Fitting an antibody to the surface of 7,8-dihydroneopterin aldolase

A surface that mixes a helix, strand ends and loops poses a problem of chemical matching. Nonpolar groups gain from being covered, while charged side chains and backbone amides lose water on burial and need partners in return. The site considered here, on a 7,8-dihydroneopterin aldolase from Bacteroidota, offered both kinds of group to an antibody Fv. All structures and outcomes below were computed, and none was tested by experiment.

Target sequence: MQITIKLKKMRFYAYHGLLPQERITGNNFVVEIIFTADVARSLESDNVDDTINYAAVYNLVKAEMAKPSRLLEHVAGRIFSKIKASFPEITSLKVALAKLNPPVGGEVDASEVIITDNGHPQL

Starting heavy and light variable domains: VH: EVQLQESGPSLVKPSQTLSLTCSVTGDSVTVYIWSWIRKFPGNKLEYMGYILRSGSTYYHPSLKSRISITRDTSKNQHYLQLSSVTTEDTATYYCANYQGDYWGEGTLVTVSA VL: DIVLTQSPATLSVTPGDSVSLSCRASQSIYMSVHWYQQKSHESPRLLIKYADILESGIPSRFSGSGSGTDFTLSINSVETEDFGMYFCQQALNYPYTFGGGTKLEIK

The two are predicted to dock like this:
């Protein structure tokens, strides 16, 4: 059984950024995660042990967001890798990390990094 | 503790089907995603494919016309079949779990006339 | 397919030396690389997953680093039991692929 789960618009205040001031004062971020998982019997059993605990996924994201980095790609990469390592039943994963109101010298609503795998081709 | 053991013929003739069994002990075959990997002469490794806990399979594109990975829950085994073999299929075949932390001992299969 | 190039092909060292093995990907795989050790007549053994996560039961003298296209497996103070083949594997996109290996041998 494969299911797709989306954790929409998880909001964090965090200290990622290339500029030193960003790592002191922080910024608002939004993380969105979409994954497909190979679950045994969650649709039939109503048993939390038969599905991915998406509260555990959220807590993993929260932990990585608490570790400042200069590059958003690095943060998104850590999130991607930690989720894949912790939940081997995930067969495809997309991580989108957006910095709101980025300090780019103009009016930009967000800068966003998206990491995705190829979703395991089927036959 | 999970343990894996490959079994099957060590010699297969060209054009025949190679059939291997991976016997799983220490847990149910349905608990893990199972992979088959082979190592050619010269230390080249190839990730052949895997079977999900759901039973869905994923195969290396170069093999997908010839490969089948299946399982039998009553025997706690999973299987590799590779049809229409040639001498280029001579390799050591391993079963492993998808994460790569459990591996069988490997079995050398020689394809020769 | 994502090609992984390992260098050097062979590394000859004395026990006690510290070494670094290189794996380079043909395109960014972020941190999606695993490292395996394979000794003669043994099955591969997972050492490092996702670039820098040490697998349970692996000695702390092993470590991994890198992101993007360039990855390193480091062995601090090589022991006699460490000699053998080392392979990297990309774990981002199927089909998963392996590097050609580095042979670590006694000088």
């Amino acid at each position: 059984m494969q299911i797709t789960i989306k954790l929409k618009k998880m909001r964090f205040y965090a200290y990622h950024g290339l500029l030193p001031q960003e790592r002191i004062t922080g910024n608002n971020f939004v993380v969105e995660i979409i994954f497909t998982a190979d679950v045994a019997r969650s649709l039939e059993s109503d048993n939390v042990d038969d599905t991915i605990n998406y509260a555990a996924v959220y807590n993993l994201v929260k932990a990585e967001m608490a570790k400042p980095s200069r590059l958003l790609e690095h943060v998104a990469g850590r999130i991607f890798s930690k989720i894949k390592a912790s939940f081997p039943e995930i067969t495809s994963l997309k991580v989108a990390l957006a910095k709101l109101n980025p300090p780019v010298g103009g009016e930009v609503d967000a800068s966003e990094v998206i990491i995705t795998d190829n979703g395991h081709p089927q036959l | 503790e999970v343990q894996l053991q490959e079994s099957g013929p060590s010699l297969v003739k060209p054009s025949q089907t190679l059939s291997l069994t991976c016997s799983v002990t220490g847990d149910s075959v349905t608990v893990y995603i199972w992979s088959w990997i082979r190592k050619f002469p010269g230390n080249k490794l190839e990730y052949m494919g895997y079977i999900l806990r759901s039973g869905s399979t994923y195969y290396h594109p170069s093999l997908k016309s010839r490969i089948s990975i299946t399982r039998d829950t009553s025997k706690n085994q999973h299987y590799l079949q590779l049809s229409s073999v040639t001498t280029e299929d001579t390799a050591t075949y391993y079963c492993a779990n998808y994460q790569g932390d459990y591996w069988g001992e490997g079995t050398l299969v020689t394809v020769s006339a | 397919d994502i090609v992984l190039t390992q260098s050097p092909a062979t590394l000859s060292v004395t026990p006690g030396d510290s070494v670094s093995l290189s794996c380079r990907a043909s395109q960014s795989i972020y941190m999606s690389v695993h490292w395996y050790q394979q000794k003669s007549h043994e099955s591969p053994r997972l050492l490092i997953k996702y670039a820098d996560i040490l697998e349970s039961g692996i000695p702390s003298r092993f470590s991994g680093s890198g992101s993007g296209t360039d990855f390193t497996l480091s062995i601090n103070s090589v022991e006699t039991e460490d000699f053998g083949m080392y392979f990297c594997q990309q774990a981002l996109n199927y089909p998963y692929t392996f590097g050609g290996g580095t042979k670590l041998e006694i000088k």

Residues are numbered sequentially along each chain, not by an antibody numbering scheme. Binder residues are marked heavy-chain or light-chain, and unmarked residues belong to the target. At the start, the heavy chain lay against the strand residues M1, Q2, D38 and T91, the loop at P88, and the tail from H120 onward. The light chain covered the helix from R78 to A85 and the stretch around I115 and N118. Each variant was made from, and compared with, the best design so far, called the parent.

Variant 1. Heavy-chain Y50R was paired with light-chain Y30D. The heavy-chain tyrosine had hydrogen-bonded to H120 and rested against it, and the light-chain tyrosine had covered I115. The variant scored far below the parent and was dropped. No reliable binding geometry emerged, so there were no new contacts to inspect. A carboxylate is a poor neighbor for isoleucine, and arginine may not reproduce the tyrosine's bond to histidine, so either could have been responsible.

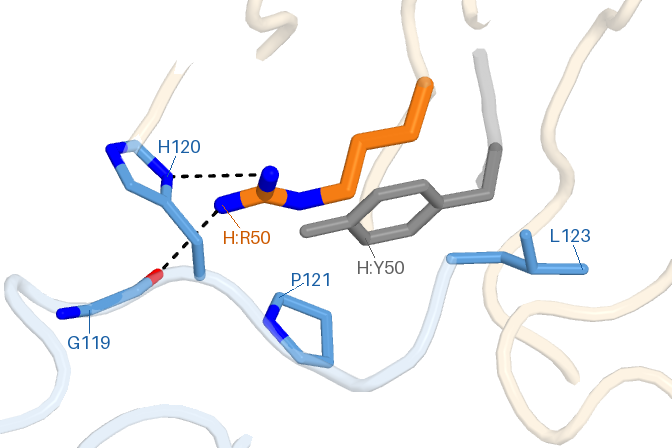
Heavy-chain Y50R near G119, H120, P121 and L123, with the old side chain in gray, the new one in orange and target residues in blue. Each close-up shows one of several predicted models, with close polar atoms joined by dashes; only those that persist from model to model count as bonds in the text.

Variant 2. In light-chain Y50R/N93R, the tyrosine being replaced, in CDR-L2, had lain across S81, K84 and A85 on the helix. The CDR-L3 asparagine had touched N118 and hydrogen-bonded to its backbone. Predicted binding was much weaker, and the parent stayed. The complex could not be modelled with confidence. Repulsion between the new light-chain R50 and K84 was one plausible cause, and loss of the asparagine's bond was another.

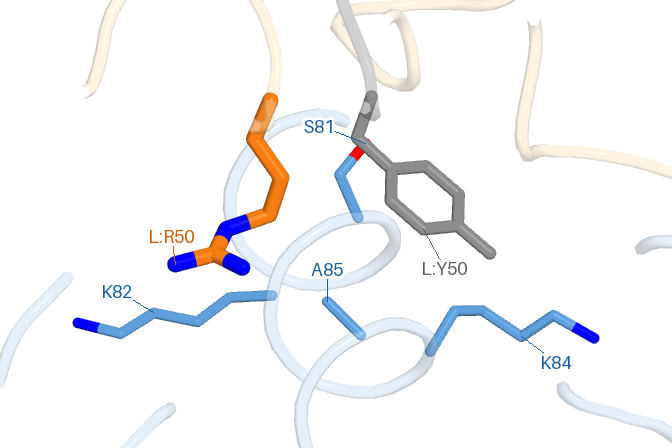
Light-chain Y50R beside S81, K82, K84 and A85.

Variant 3. Light-chain L92F/Y94T altered CDR-L3, where the leucine had contacted F80 and D117, and the tyrosine had leaned on P121 while bonding to N118 through its own backbone. This variant scored above the parent and replaced it. The phenylalanine packed against F80 and I115, and the threonine kept the backbone bond and added a side-chain hydrogen bond to N118. Elsewhere, light-chain Y30 reached G77 and heavy-chain Y58 eased off H120. Both fuller nonpolar cover and the added bond may have contributed.

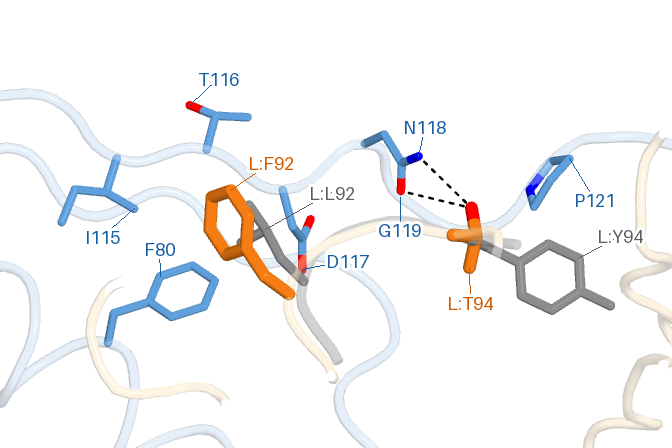
Light-chain L92F/Y94T with F80, I115, D117, N118 and P121.

Variant 4. Heavy-chain Y98R replaced a CDR-H3 tyrosine that had only grazed P88. The mutation was expected to help, and it was carried forward. Arginine formed hydrogen bonds to the backbone of P88 and I90, in the loop after the helix. Its long side chain ends in a group rich in hydrogen-bond donors, which probably suited the exposed carbonyls there. With no second mutation present, the gain could be assigned to this position.

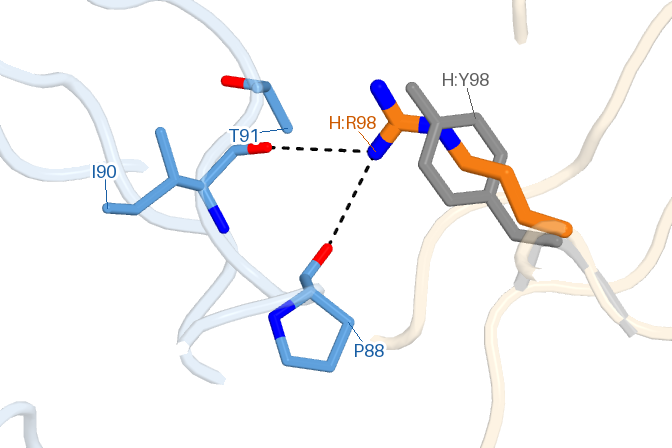
Heavy-chain Y98R next to P88, I90 and T91.

Variant 5. Heavy-chain S54R/Y58L changed CDR-H2. The serine had touched M1 and bonded to D38 through both backbone and side chain, while the tyrosine by now only brushed H120. The pair was expected to hurt badly and was discarded. Arginine gave up the side-chain bond to D38 but reached the backbone of V39 and A40. The leucine packed on H120, and both it and heavy-chain T57 bonded to that residue through their backbones. Light-chain F92 lost a contact with D117. These contacts did not explain so large a fall, and they showed that new hydrogen bonds need not improve a prediction.

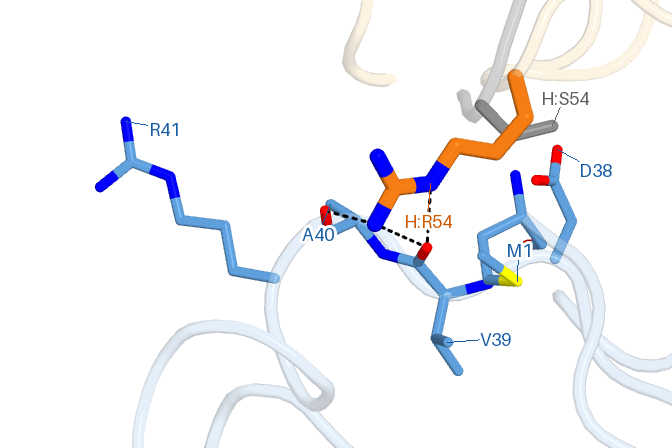
Heavy-chain S54R among M1, D38, V39, A40 and R41.

Variant 6. Heavy-chain Y59R, at a position with no stable target contact, was combined with light-chain S32Y, where serine had sat at the fringe of F80 and S81. The result scored well below the parent, which was retained. No dependable arrangement of the complex was found. A tyrosine may have been too bulky for the gap beside the helix, although an indirect effect of the arginine could not be excluded.

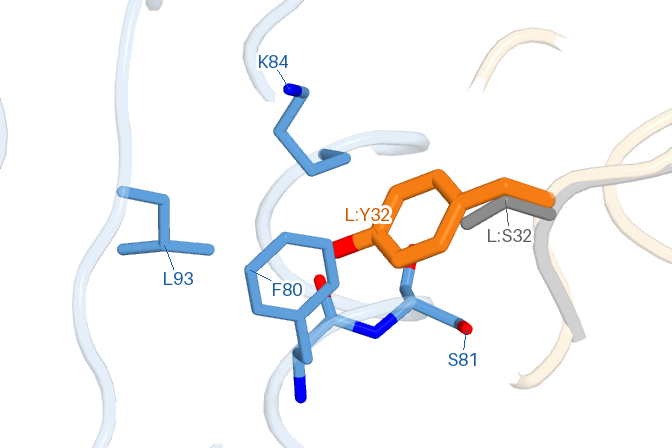
Light-chain S32Y near F80, S81 and K84, with the variant superimposed on the parent's pose.

Variant 7. Light-chain Y30L/T94W exchanged the tyrosine covering G77 and I115 and the threonine hydrogen-bonded to N118. The variant was predicted to bind far more weakly and was set aside. Its placement on the target was uncertain. Leucine may have covered the flat patch at glycine less well than a ring did, and tryptophan lacked the threonine's hydroxyl. Bulk alone was a doubtful explanation at light-chain position 94, which had accommodated tyrosine at the start.

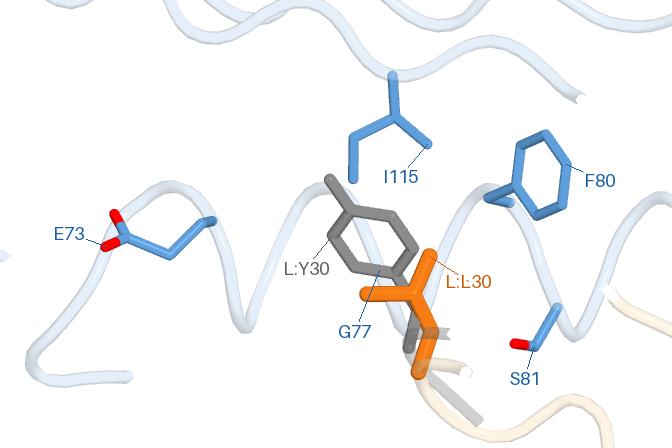
Light-chain Y30L facing E73, G77, F80, S81 and I115.

Variant 8. Light-chain M31F/E55L replaced a CDR-L1 methionine that had touched R78 and a CDR-L2 glutamate with no lasting target contact. Tighter binding was predicted, and both mutations passed into the new parent. Phenylalanine spread across H74, G77, R78 and S81, while the leucine remained away from the target. A ring can lie close to a helix where glycine leaves room, so the phenylalanine was the likelier contributor, though it was not tested alone.

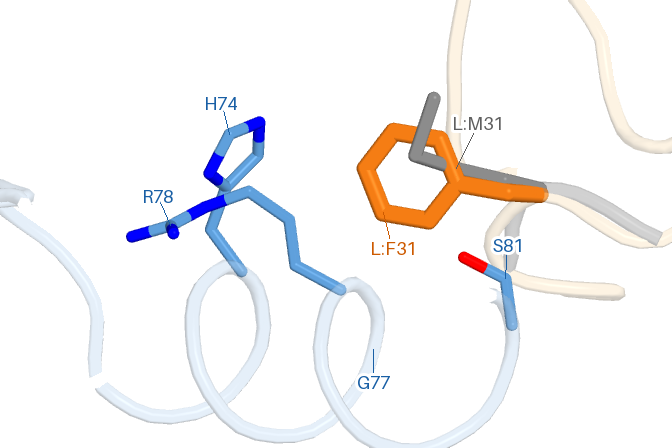
Light-chain M31F against H74, G77, R78 and S81.

Variant 9. Heavy-chain Y50F/Y58F removed the hydroxyls from two tyrosines. The first had hydrogen-bonded to H120, and the second had been in slight contact with H120 and P121. Their removal was expected to hurt severely, so the parent stood. Heavy-chain F58 packed on P121, but heavy-chain F50 merely skimmed that proline and made no bond to H120. The missing bond was the most evident suspect, although the two mutations shared one outcome.

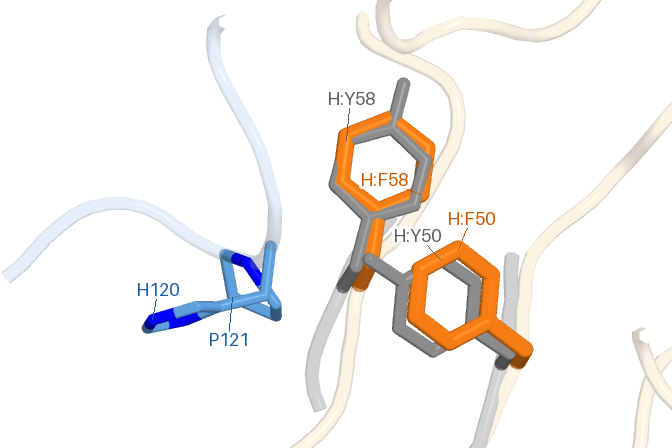
Heavy-chain Y50F/Y58F beside H120 and P121.

Variant 10. Light-chain N93Y changed only the asparagine that touched N118 and bonded to its backbone. It scored below the parent and was not kept. Tyrosine packed against D117 and N118 but made no hydrogen bond. Wider contact apparently did not repay the loss of a short amide matched to the loop backbone.

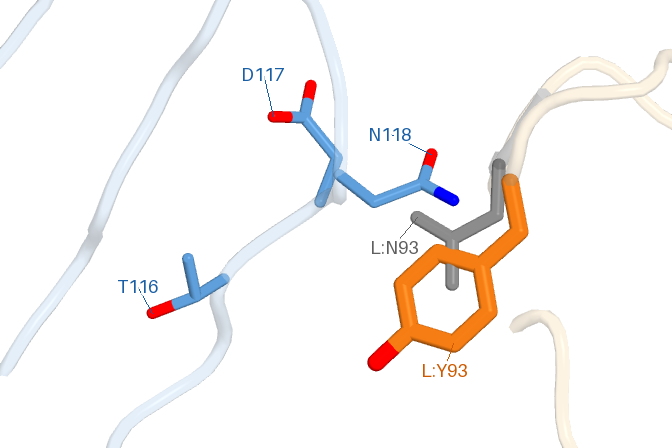
Light-chain N93Y alongside T116, D117 and N118.

Variant 11. Heavy-chain S56P came with light-chain F31Q. The serine had lain at the edge of Q2 and H120, and the phenylalanine had covered H74, G77, R78 and S81. Predicted binding was essentially unchanged, and the parent remained. Proline touched L123, glutamine bonded to S81 through its backbone, and heavy-chain S54 gained a side-chain bond to D38. Either these gains offset the lost ring contacts or the ring mattered less than its footprint suggested.

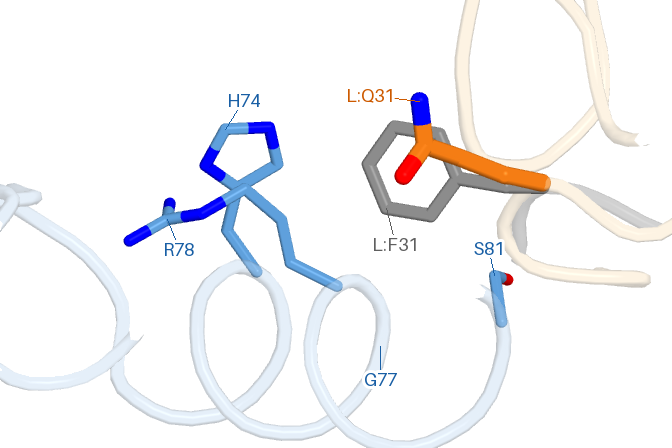
Light-chain F31Q with H74, G77, R78 and S81.

Variant 12. Heavy-chain L52P replaced the leucine nestled among D38, T91 and H120, and light-chain Y50K replaced the tyrosine over S81, K84 and A85. Together they scored far below the parent and were abandoned. The prediction gave no trustworthy complex. Proline may have distorted CDR-H2, and lysine, like arginine in variant 2, would have brought positive charge close to K84.

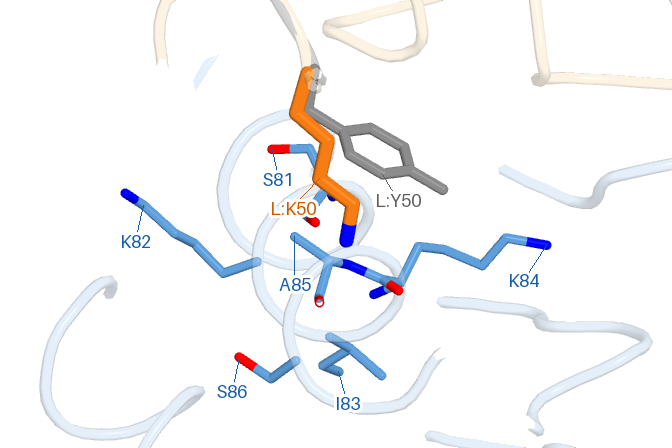
Light-chain Y50K by S81, K82, K84 and A85, with the variant overlaid on the parent's pose.

Variant 13. In heavy-chain R53H/S56L, the outgoing arginine had engaged D38 through packing, hydrogen bonds and a salt bridge, whereas the serine had hardly reached Q2 and H120. The variant scored about level with the parent and did not displace it. Histidine lost the salt bridge but still bonded to D38 through its backbone and packed on D38 and A40. Leucine contacted P121 and L123. The salt bridge thus seemed replaceable, at least with this extra packing present.

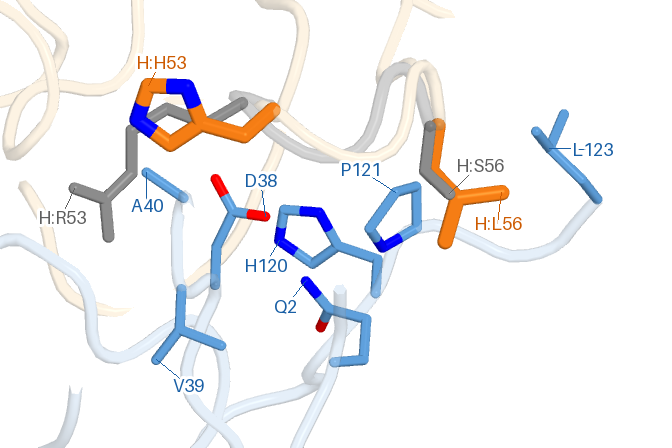
Heavy-chain R53H/S56L with D38, A40, H120, P121 and L123.

Variant 14. Heavy-chain L52T shortened the side chain that packed on D38, T91 and H120, and light-chain T94P replaced the threonine bonded to N118. Much weaker binding was predicted, and neither mutation was kept. The new threonine bonded to D38 but no longer reached T91 or H120. Proline, which has neither a backbone NH nor a hydroxyl, touched N118 and G119 without hydrogen bonding. Heavy-chain S54 gained bonds to M1 and D38, while heavy-chain R53 lost its salt bridge and light-chain F92 left D117. The losses at either mutated site could have driven the decline.

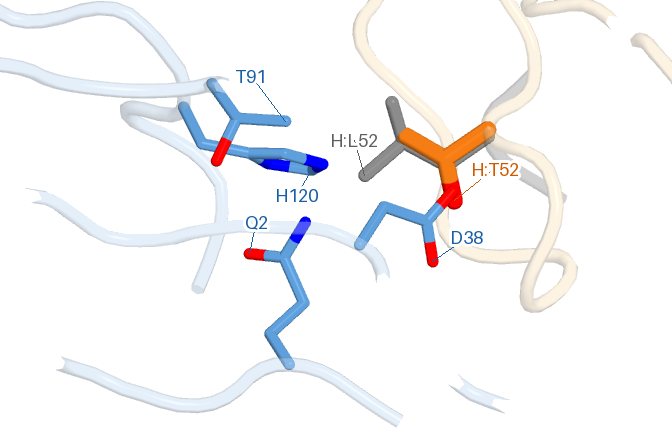
Heavy-chain L52T amid Q2, D38, T91 and H120.

Variant 15. Heavy-chain Y50N was made alone, at the tyrosine hydrogen-bonded to H120. It was expected to hurt, and the parent was retained. Asparagine scarcely reached H120, although heavy-chain Y58 now packed against that residue. Together with the arginine and phenylalanine variants, this suggested that the position needed a hydroxyl held out at the length of a tyrosine.

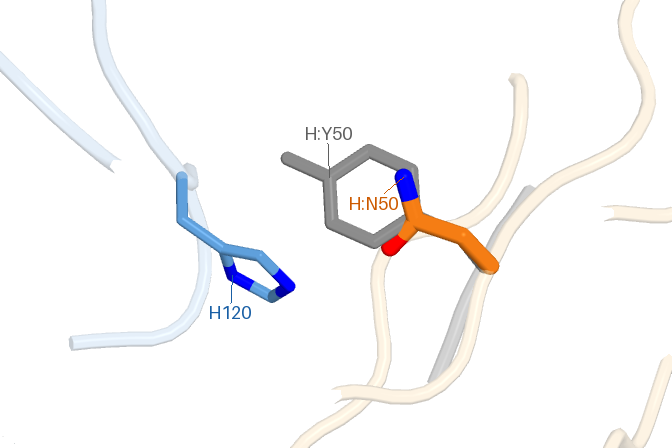
Heavy-chain Y50N near H120.

The best design overall was variant 8, carrying heavy-chain Y98R and light-chain M31F/E55L/L92F/Y94T. It scored far above the starting antibody, and its interface was predicted with confidence.

Final heavy and light variable domains: VH: EVQLQESGPSLVKPSQTLSLTCSVTGDSVTVYIWSWIRKFPGNKLEYMGYILRSGSTYYHPSLKSRISITRDTSKNQHYLQLSSVTTEDTATYYCANRQGDYWGEGTLVTVSA VL: DIVLTQSPATLSVTPGDSVSLSCRASQSIYFSVHWYQQKSHESPRLLIKYADILLSGIPSRFSGSGSGTDFTLSINSVETEDFGMYFCQQAFNTPYTFGGGTKLEIK

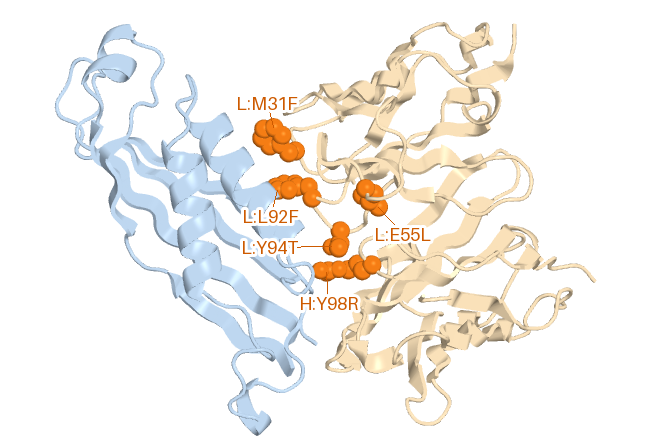
The whole final complex, with the target in pale blue, the binder in pale orange and the side chains that differ from the start as orange spheres.

The predictions favored precisely placed hydrogen-bonding groups at the target's loops. The clearest evidence came from single mutations, which supported arginine at heavy-chain position 98 for the backbone of P88 and I90, tyrosine at heavy-chain position 50 for H120, and asparagine at light-chain position 93 for the backbone of N118. Paired mutations also pointed to threonine at light-chain position 94 for N118, and to heavy-chain L52 and S54 around D38. Over the helix and I115, the preferred designs carried aromatic rings at light-chain Y30, F31, Y50 and F92, though glutamine at position 31 was tolerated in one pairing, as was histidine at heavy-chain position 53.

The predictions argued against giving up the hydrogen bonds to H120 and N118. Less certainly, because these changes came in pairs, they disfavored positive charge facing K84, a carboxylate beside I115, a bulky residue at light-chain position 32, and proline at heavy-chain position 52 or light-chain position 94.